# A helical minibinder against a CBS domain-containing protein

The binder covers a largely helical surface of its target, a CBS domain-containing protein. Nonpolar side chains fill the middle of this surface, bordered by arginines on one side and an aspartate and a histidine on the other. The 64-residue binder meets it with its first and third helices.

Target sequence: MRVSEGMSSLVLMIGPGHTLRQAARLMAARKVGAAVVHDADSQGYGILTERDILRSIAAEQDPDVEIAGDHLTRDVVFADPAWSLDDAAAAMLRGGFRHLIVTSGGGVAGILSMRDVVRCWSDQHITV

Starting binder sequence: MSEEAREKRNLILMLQLFIMDEKEDNDADSEAIKQLKKYLRKLKSGEASKEDVKKYLKGYLESQ

Here is the predicted structure of the unmutated complex.
């Protein structure tokens, strides 16, 4: 099975200046657990997750003040749609990250999460 | 690689991914982490079958 078959093509894209409340509202509306953060100035791509927002709230920070650029994961790994899911899973384990940004034709084609990998394997390999 | 060997490798990877996920929010001594590590060890050693691990993972996923 390939990354293209397991990835989410419903990619929420936000800027680094979005507040955590704005990001949370967009994630809830789109029913996604992560957003790709694109900083055209210097940093390329990062990922902001529901877990990042939860940690900020648990630290008693104000979600109307805190911004995506200060809470994102910057050490992102890019995947090709043609990669195997096995290789994607191994990359997540080696790097300790839960998401890969899938690129095709110079742009973001999708996000692959650890959950997506497990879901695809469960559908193929875990039967009742 | 055979289909059976690939399936075993995928179950190992799946158990490792769930352990990583549980550690994000739980300490290393949590019951969920202990059970996941037990099945990982037993699958690698052959003490548990692939079917035993699949059954456990089905129950684990349903509890999420």
């Amino acid at each position: 099975m390939r990354v293209s078959e397991g990835m989410s093509s419903l990619v929420l894209m936000i800027g680094p200046g979005h507040t955590l409340r704005q990001a949370a509202r967009l994630m809830a509306a789109r029913k996604v657990g992560a957003a790709v953060v694109h900083d055209a100035d210097s940093q390329g791509y990062g990922i902001l997750t529901e877990r990042d927002i939860l940690r900020s709230i648990a630290a008693e920070q104000d979600p109307d003040v805190e911004i995506a650029g200060d809470h994102l994961t910057r050490d992102v790994v890019f995947a090709d749609p043609a990669w195997s899911l096995d290789d994607a899973a191994a990359a997540m384990l080696r790097g300790g990250f839960r998401h890969l940004i899938v690129t095709s034709g110079g742009g973001v084609a999708g996000i692959l999460s650890m959950r997506d990998v497990v879901r695809c394997w469960s559908d193929q390999h875990i039967t009742v | 690689m055979s289909e059976e060997a690939r399936e075993k490798r995928n179950l190992i990877l799946m158990l490792q991914l769930f352990i990583m996920d549980e550690k994000e929010d739980n300490d290393a001594d949590s019951e969920a982490i202990k059970q996941l590590k037990k099945y990982l060890r037993k699958l690698k050693s052959g003490e548990a079958s692939k079917e035993d691990v699949k059954k456990y993972l089905k129950g684990y996923l349903e509890s999420q």

All structures and binding effects described here are computed predictions, not experimental measurements. Every mutation is made in the binder, and each design is compared with the parent sequence, meaning the best design up to that point.

1. Leu13 to Tyr leaves a stronger binder, by prediction. In the first helix, the leucine rests against the target's Trp121; the tyrosine keeps that contact and also reaches the target's Leu93. The broader ring probably covers more of this nonpolar patch. Tyr13 enters the parent sequence.

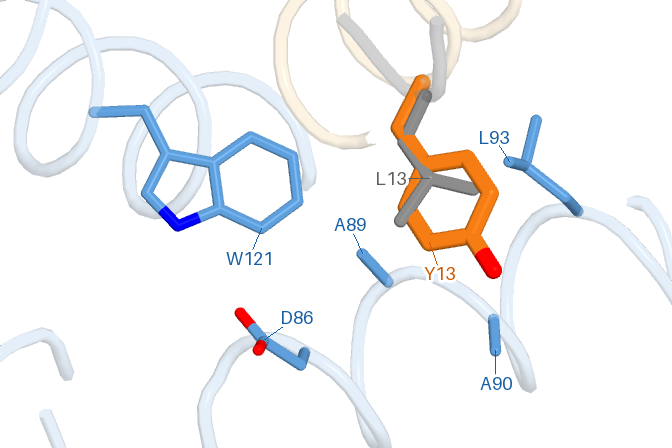
Leu13 to Tyr beside target Asp86, Ala89, Ala90, Leu93 and Trp121, with the old side chain gray, the new one orange and the target's residues blue. Throughout, dashed lines are the polar contacts of just the one model drawn; the text goes by what most predictions agree on, which may be fewer bonds.

2. The Leu17 to Phe form is predicted to grip the target about as tightly. Leucine, in the first helix, already lies among the target's Met92, Leu93, Met114 and Val118. Phenylalanine adds Ala89 and Trp121, while binder Asp21 loses touch with target Met114. Either hydrophobic side chain seems adequate, and Leu17 stays.

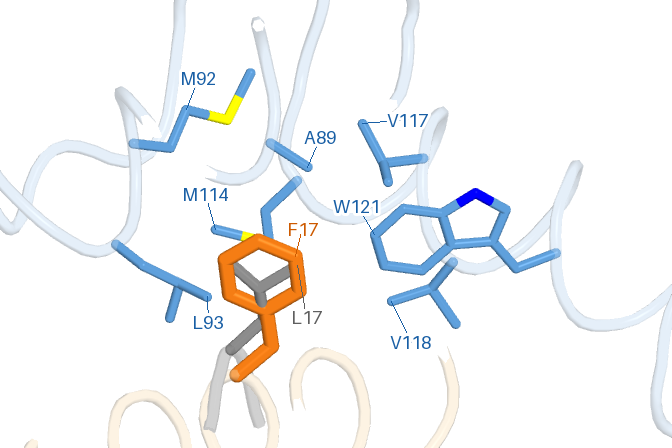
Leu17 to Phe among target Ala89, Met92, Leu93, Met114, Val117, Val118 and Trp121.

3. All told, the Lys54 to Ile variant is predicted to bind far more weakly. From the third helix, lysine lies along the target's His125 and hydrogen-bonds to its backbone. Isoleucine has no side-chain donor, which may explain why the variant cannot be reliably placed on the target. Lys54 is retained.

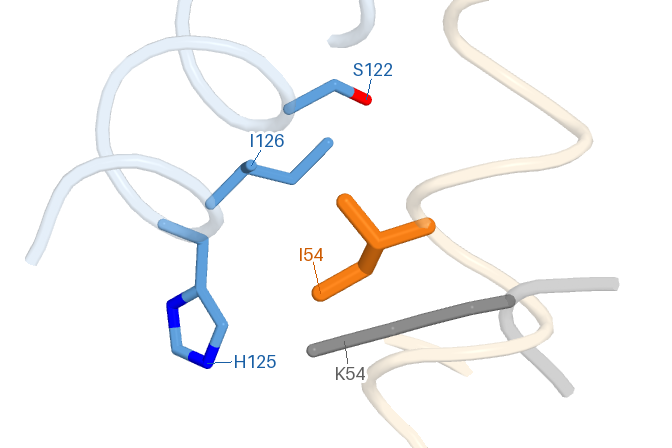
Lys54 to Ile near target Ser122, His125 and Ile126.

4. One would expect the Met20 to Glu variant to bind more weakly than the parent sequence. This first-helix methionine lies against Gly96 in a target loop. With glutamate, the binding arrangement becomes uncertain, perhaps because a carboxylate is costly to bury there. Met20 remains.

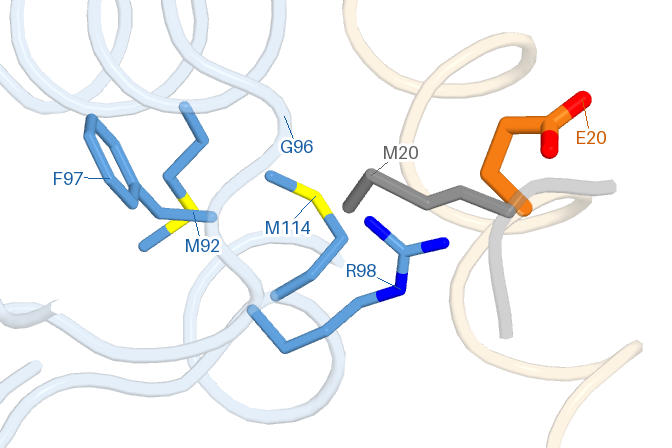
Met20 to Glu beside target Met92, Gly96, Phe97, Arg98 and Met114.

5. Arg9 to Pro with Glu24 to Gln leaves a far weaker predicted binder, with no dependable placement. In the parent sequence, Arg9 forms a salt bridge with target Asp86, and Glu24 with target Arg55. The mutations remove both charges, and proline may also distort the first helix. Their effects cannot be separated, and neither is kept.

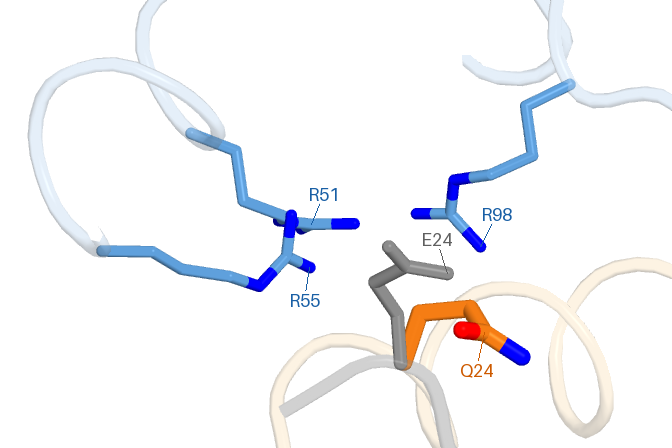
Glu24 to Gln near target Arg51, Arg55 and Arg98, with the variant laid onto the earlier design's pose.

6. The form combining Phe18 to Ala and Leu57 to Val is expected to grip less tightly. Phe18 in the first helix meets target Val118, and Leu57 in the third meets target Ile126. Neither shorter side chain keeps a steady hold, suggesting that nonpolar reach matters at one or both positions. The parent sequence stands.

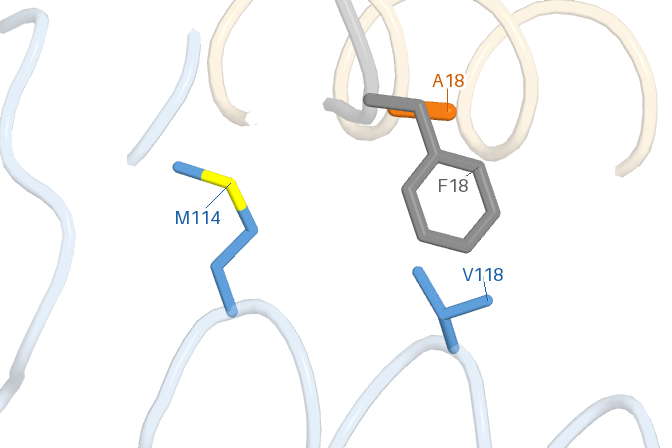
Phe18 to Ala opposite target Met114 and Val118.

7. All told, the Leu61 to Met variant binds far more strongly in the calculations. Late in the third helix, leucine only grazes the target's Val118, Ser122 and Ile126. Methionine settles against the last two, probably because its longer, flexible chain closes the gap. Binder Tyr13 also gains contact with target Ala89, and binder Met20 with target Arg98. Met61 joins the parent sequence.

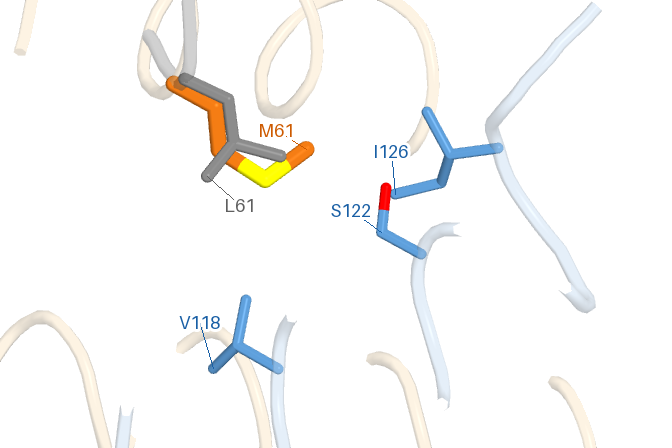
Leu61 to Met beside target Val118, Ser122 and Ile126.

8. One would expect the Asp52 to Glu variant to bind about as tightly as the parent sequence. At this third-helix position, neither acid has any lasting contact with the target, and the charge is unchanged. Asp52 stays.

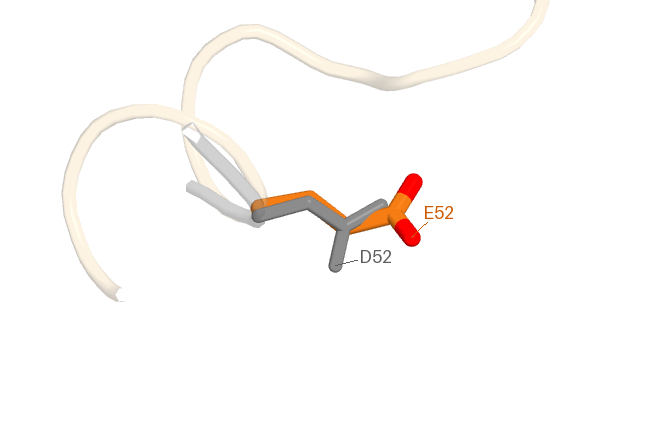
Asp52 to Glu, with no target residue close enough to be drawn.

9. Asn10 to Tyr leaves the binder much weaker, by prediction. The first-helix asparagine touches target Trp121 and hydrogen-bonds to target His125. Tyrosine touches both but loses the hydrogen bond, and binder Tyr13 parts from target Ala89. Bulk appears a poor substitute for a well-placed polar group, and the mutation is dropped.

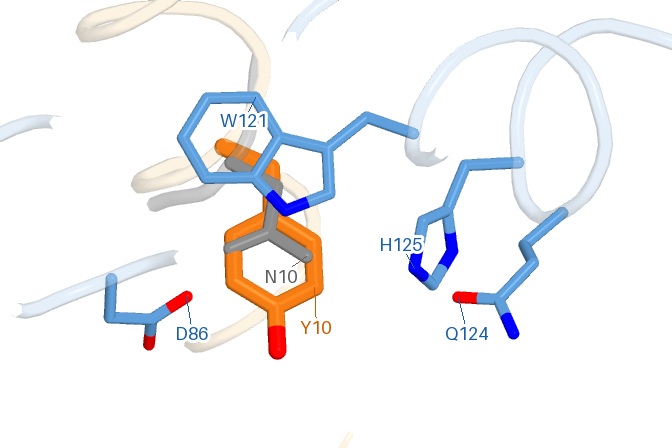
Asn10 to Tyr near target Asp86, Trp121, Gln124 and His125.

10. The Leu57 to Arg form is predicted to grip far less tightly. Leucine offers a hydrocarbon surface to the target's Ile126, whereas arginine brings a charge that presumably suits this neighbor poorly. No reliable bound arrangement emerges, and Leu57 is retained.

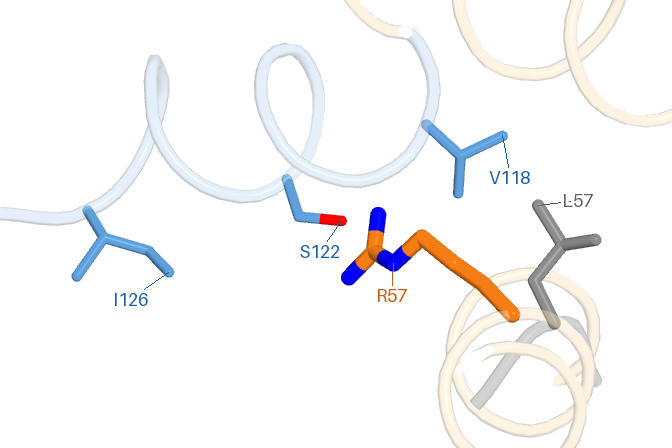
Leu57 to Arg near target Val118, Ser122 and Ile126.

11. All told, the variant pairing Arg9 to Val with Asp25 to Glu is predicted to bind far more weakly. Valine gives up the salt bridge to target Asp86. Asp25 pairs with the target's Arg51 and Arg55, but the binder shifts, and Glu25 ends up near the like charge of target Glu50. Binder Asn10 also loses its hold on target Trp121 and His125. Either mutation could be responsible, and both are discarded.

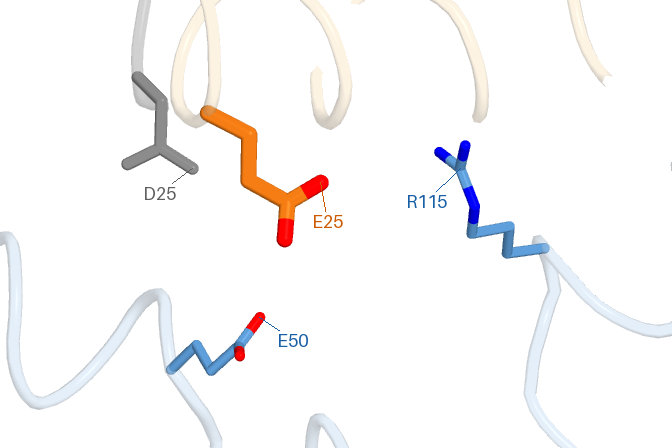
Asp25 to Glu near target Glu50 and Arg115, with the old binder laid onto the new pose.

12. One would expect the variant with Asn10 to His and Asp21 to Glu to bind far more tightly than the parent sequence. Histidine preserves the hydrogen bond to target His125, adds one to target Asp86, and rests against both Trp121 and His125. Further along the first helix, Glu21 keeps the aspartate's salt bridges to target Arg98 and Arg115, gives up Arg51, and lies more closely along Arg98. A compact ring that can hydrogen-bond and a longer acid may each help, but neither is tested alone. Both enter the parent sequence.

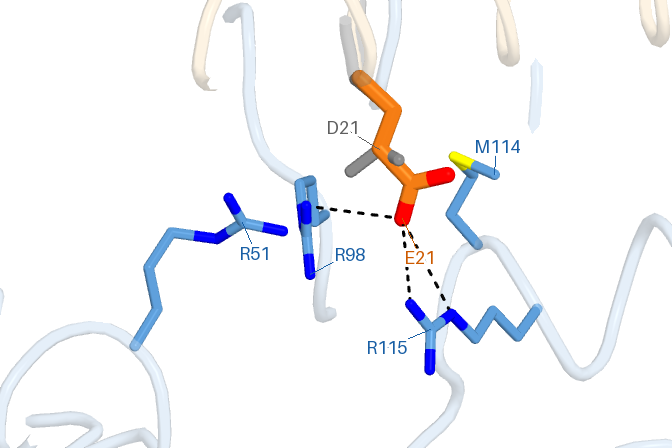
Asp21 to Glu among target Arg51, Arg98, Met114 and Arg115.

13. Glu7 to Ser with Leu57 to Met leaves a weaker binder in the prediction. Early in the first helix, glutamate lies against target His125, which serine scarcely reaches. Methionine maintains leucine's contact with target Ile126, while binder Phe18 loses target Met114. The contacts do not single out either mutation, and neither is kept.

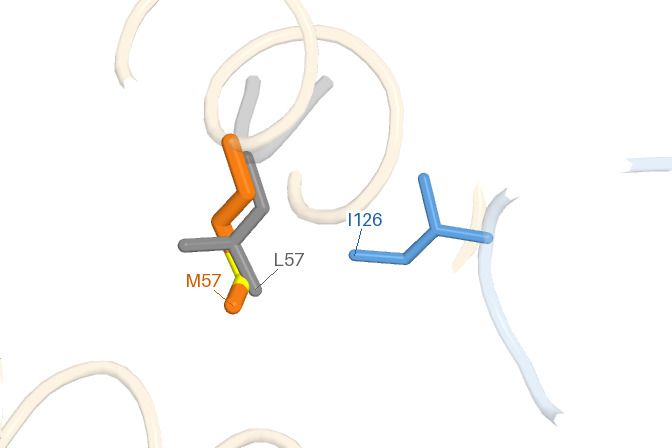
Leu57 to Met beside target Ile126.

14. The Met20 to Val form is expected to grip less tightly. Methionine now spans the target's Leu93, Gly96 and Arg98; valine leaves these and touches Met114 instead. Together with the glutamate result, this suggests a need for both length and nonpolar character. Met20 stays.

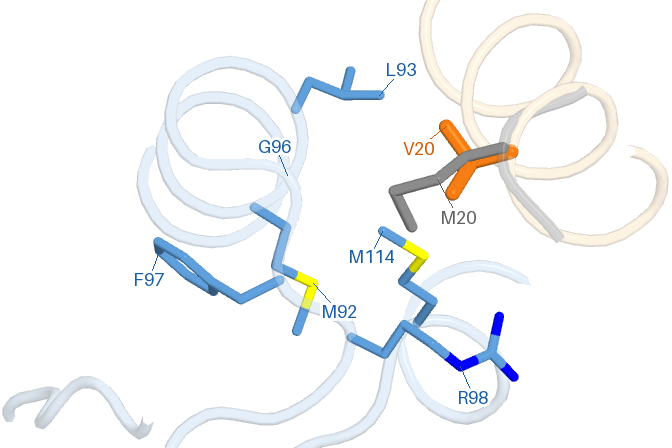
Met20 to Val beside target Met92, Leu93, Gly96, Phe97, Arg98 and Met114.

15. All told, the variant with His10 to Ile and Asp25 to Tyr is computed to bind more weakly. Isoleucine still touches the target's Trp121 and His125 but cannot hydrogen-bond to Asp86 or His125. Tyrosine leans on target Arg51 without the aspartate's salt bridge. Either polar loss may contribute, despite a new salt bridge from binder Arg6 to target Asp86. The parent sequence is unchanged.

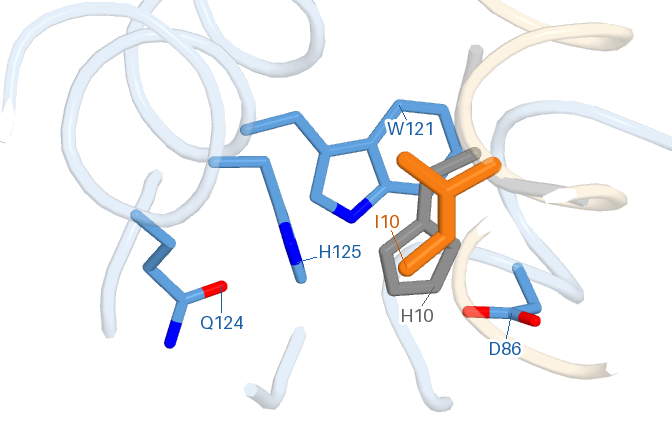
His10 to Ile near target Asp86, Trp121, Gln124 and His125.

16. One would expect the Leu11 to Phe variant to bind far more weakly than the parent sequence. This first-helix leucine only brushes target Ile126, whereas phenylalanine engages target Trp121 and the binder shifts. Binder His10 loses Trp121, binder Arg9 loses its salt bridge to target Asp86, and binder Glu7 approaches that same acid. The new ring seems to cost more than it gains, so Leu11 remains.

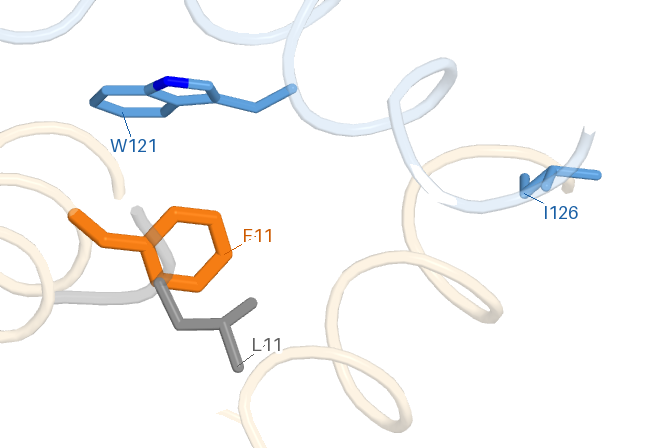
Leu11 to Phe near target Trp121 and Ile126.

The best design overall is design 12, which carries Asn10 to His, Leu13 to Tyr, Asp21 to Glu and Leu61 to Met. Its interface is modelled with confidence, and it is predicted to bind far more strongly than the starting sequence.

Final binder sequence: MSEEAREKRHLIYMLQLFIMEEKEDNDADSEAIKQLKKYLRKLKSGEASKEDVKKYLKGYMESQ

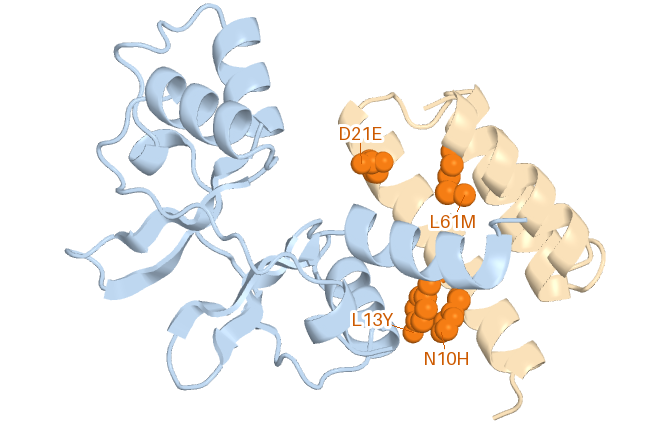
The whole final complex, with the target pale blue, the binder pale orange and side chains that differ from the start as orange spheres.

For the target's nonpolar center, the predictions favor tyrosine at binder position 13, leucine or phenylalanine at 17, and methionine at 20, with Met14 and Phe18 completing the cover. Against target Ile126, they favor Leu57 and the reach of Met61.

At the borders, the models favor matched polar groups. Binder Arg9 and His10 serve target Asp86, His10 and Lys54 hydrogen-bond to target His125, and binder Glu21, Glu24 and Asp25 face the target's arginines. Several of these preferences rest on paired mutations and are correspondingly less certain.

The predictions argue against large aromatic rings at binder positions 10 and 11, an acid or a short branched chain at 20, isoleucine at 54 and arginine at 57. Added contact appears most useful when it preserves the binder's position and its existing polar interactions.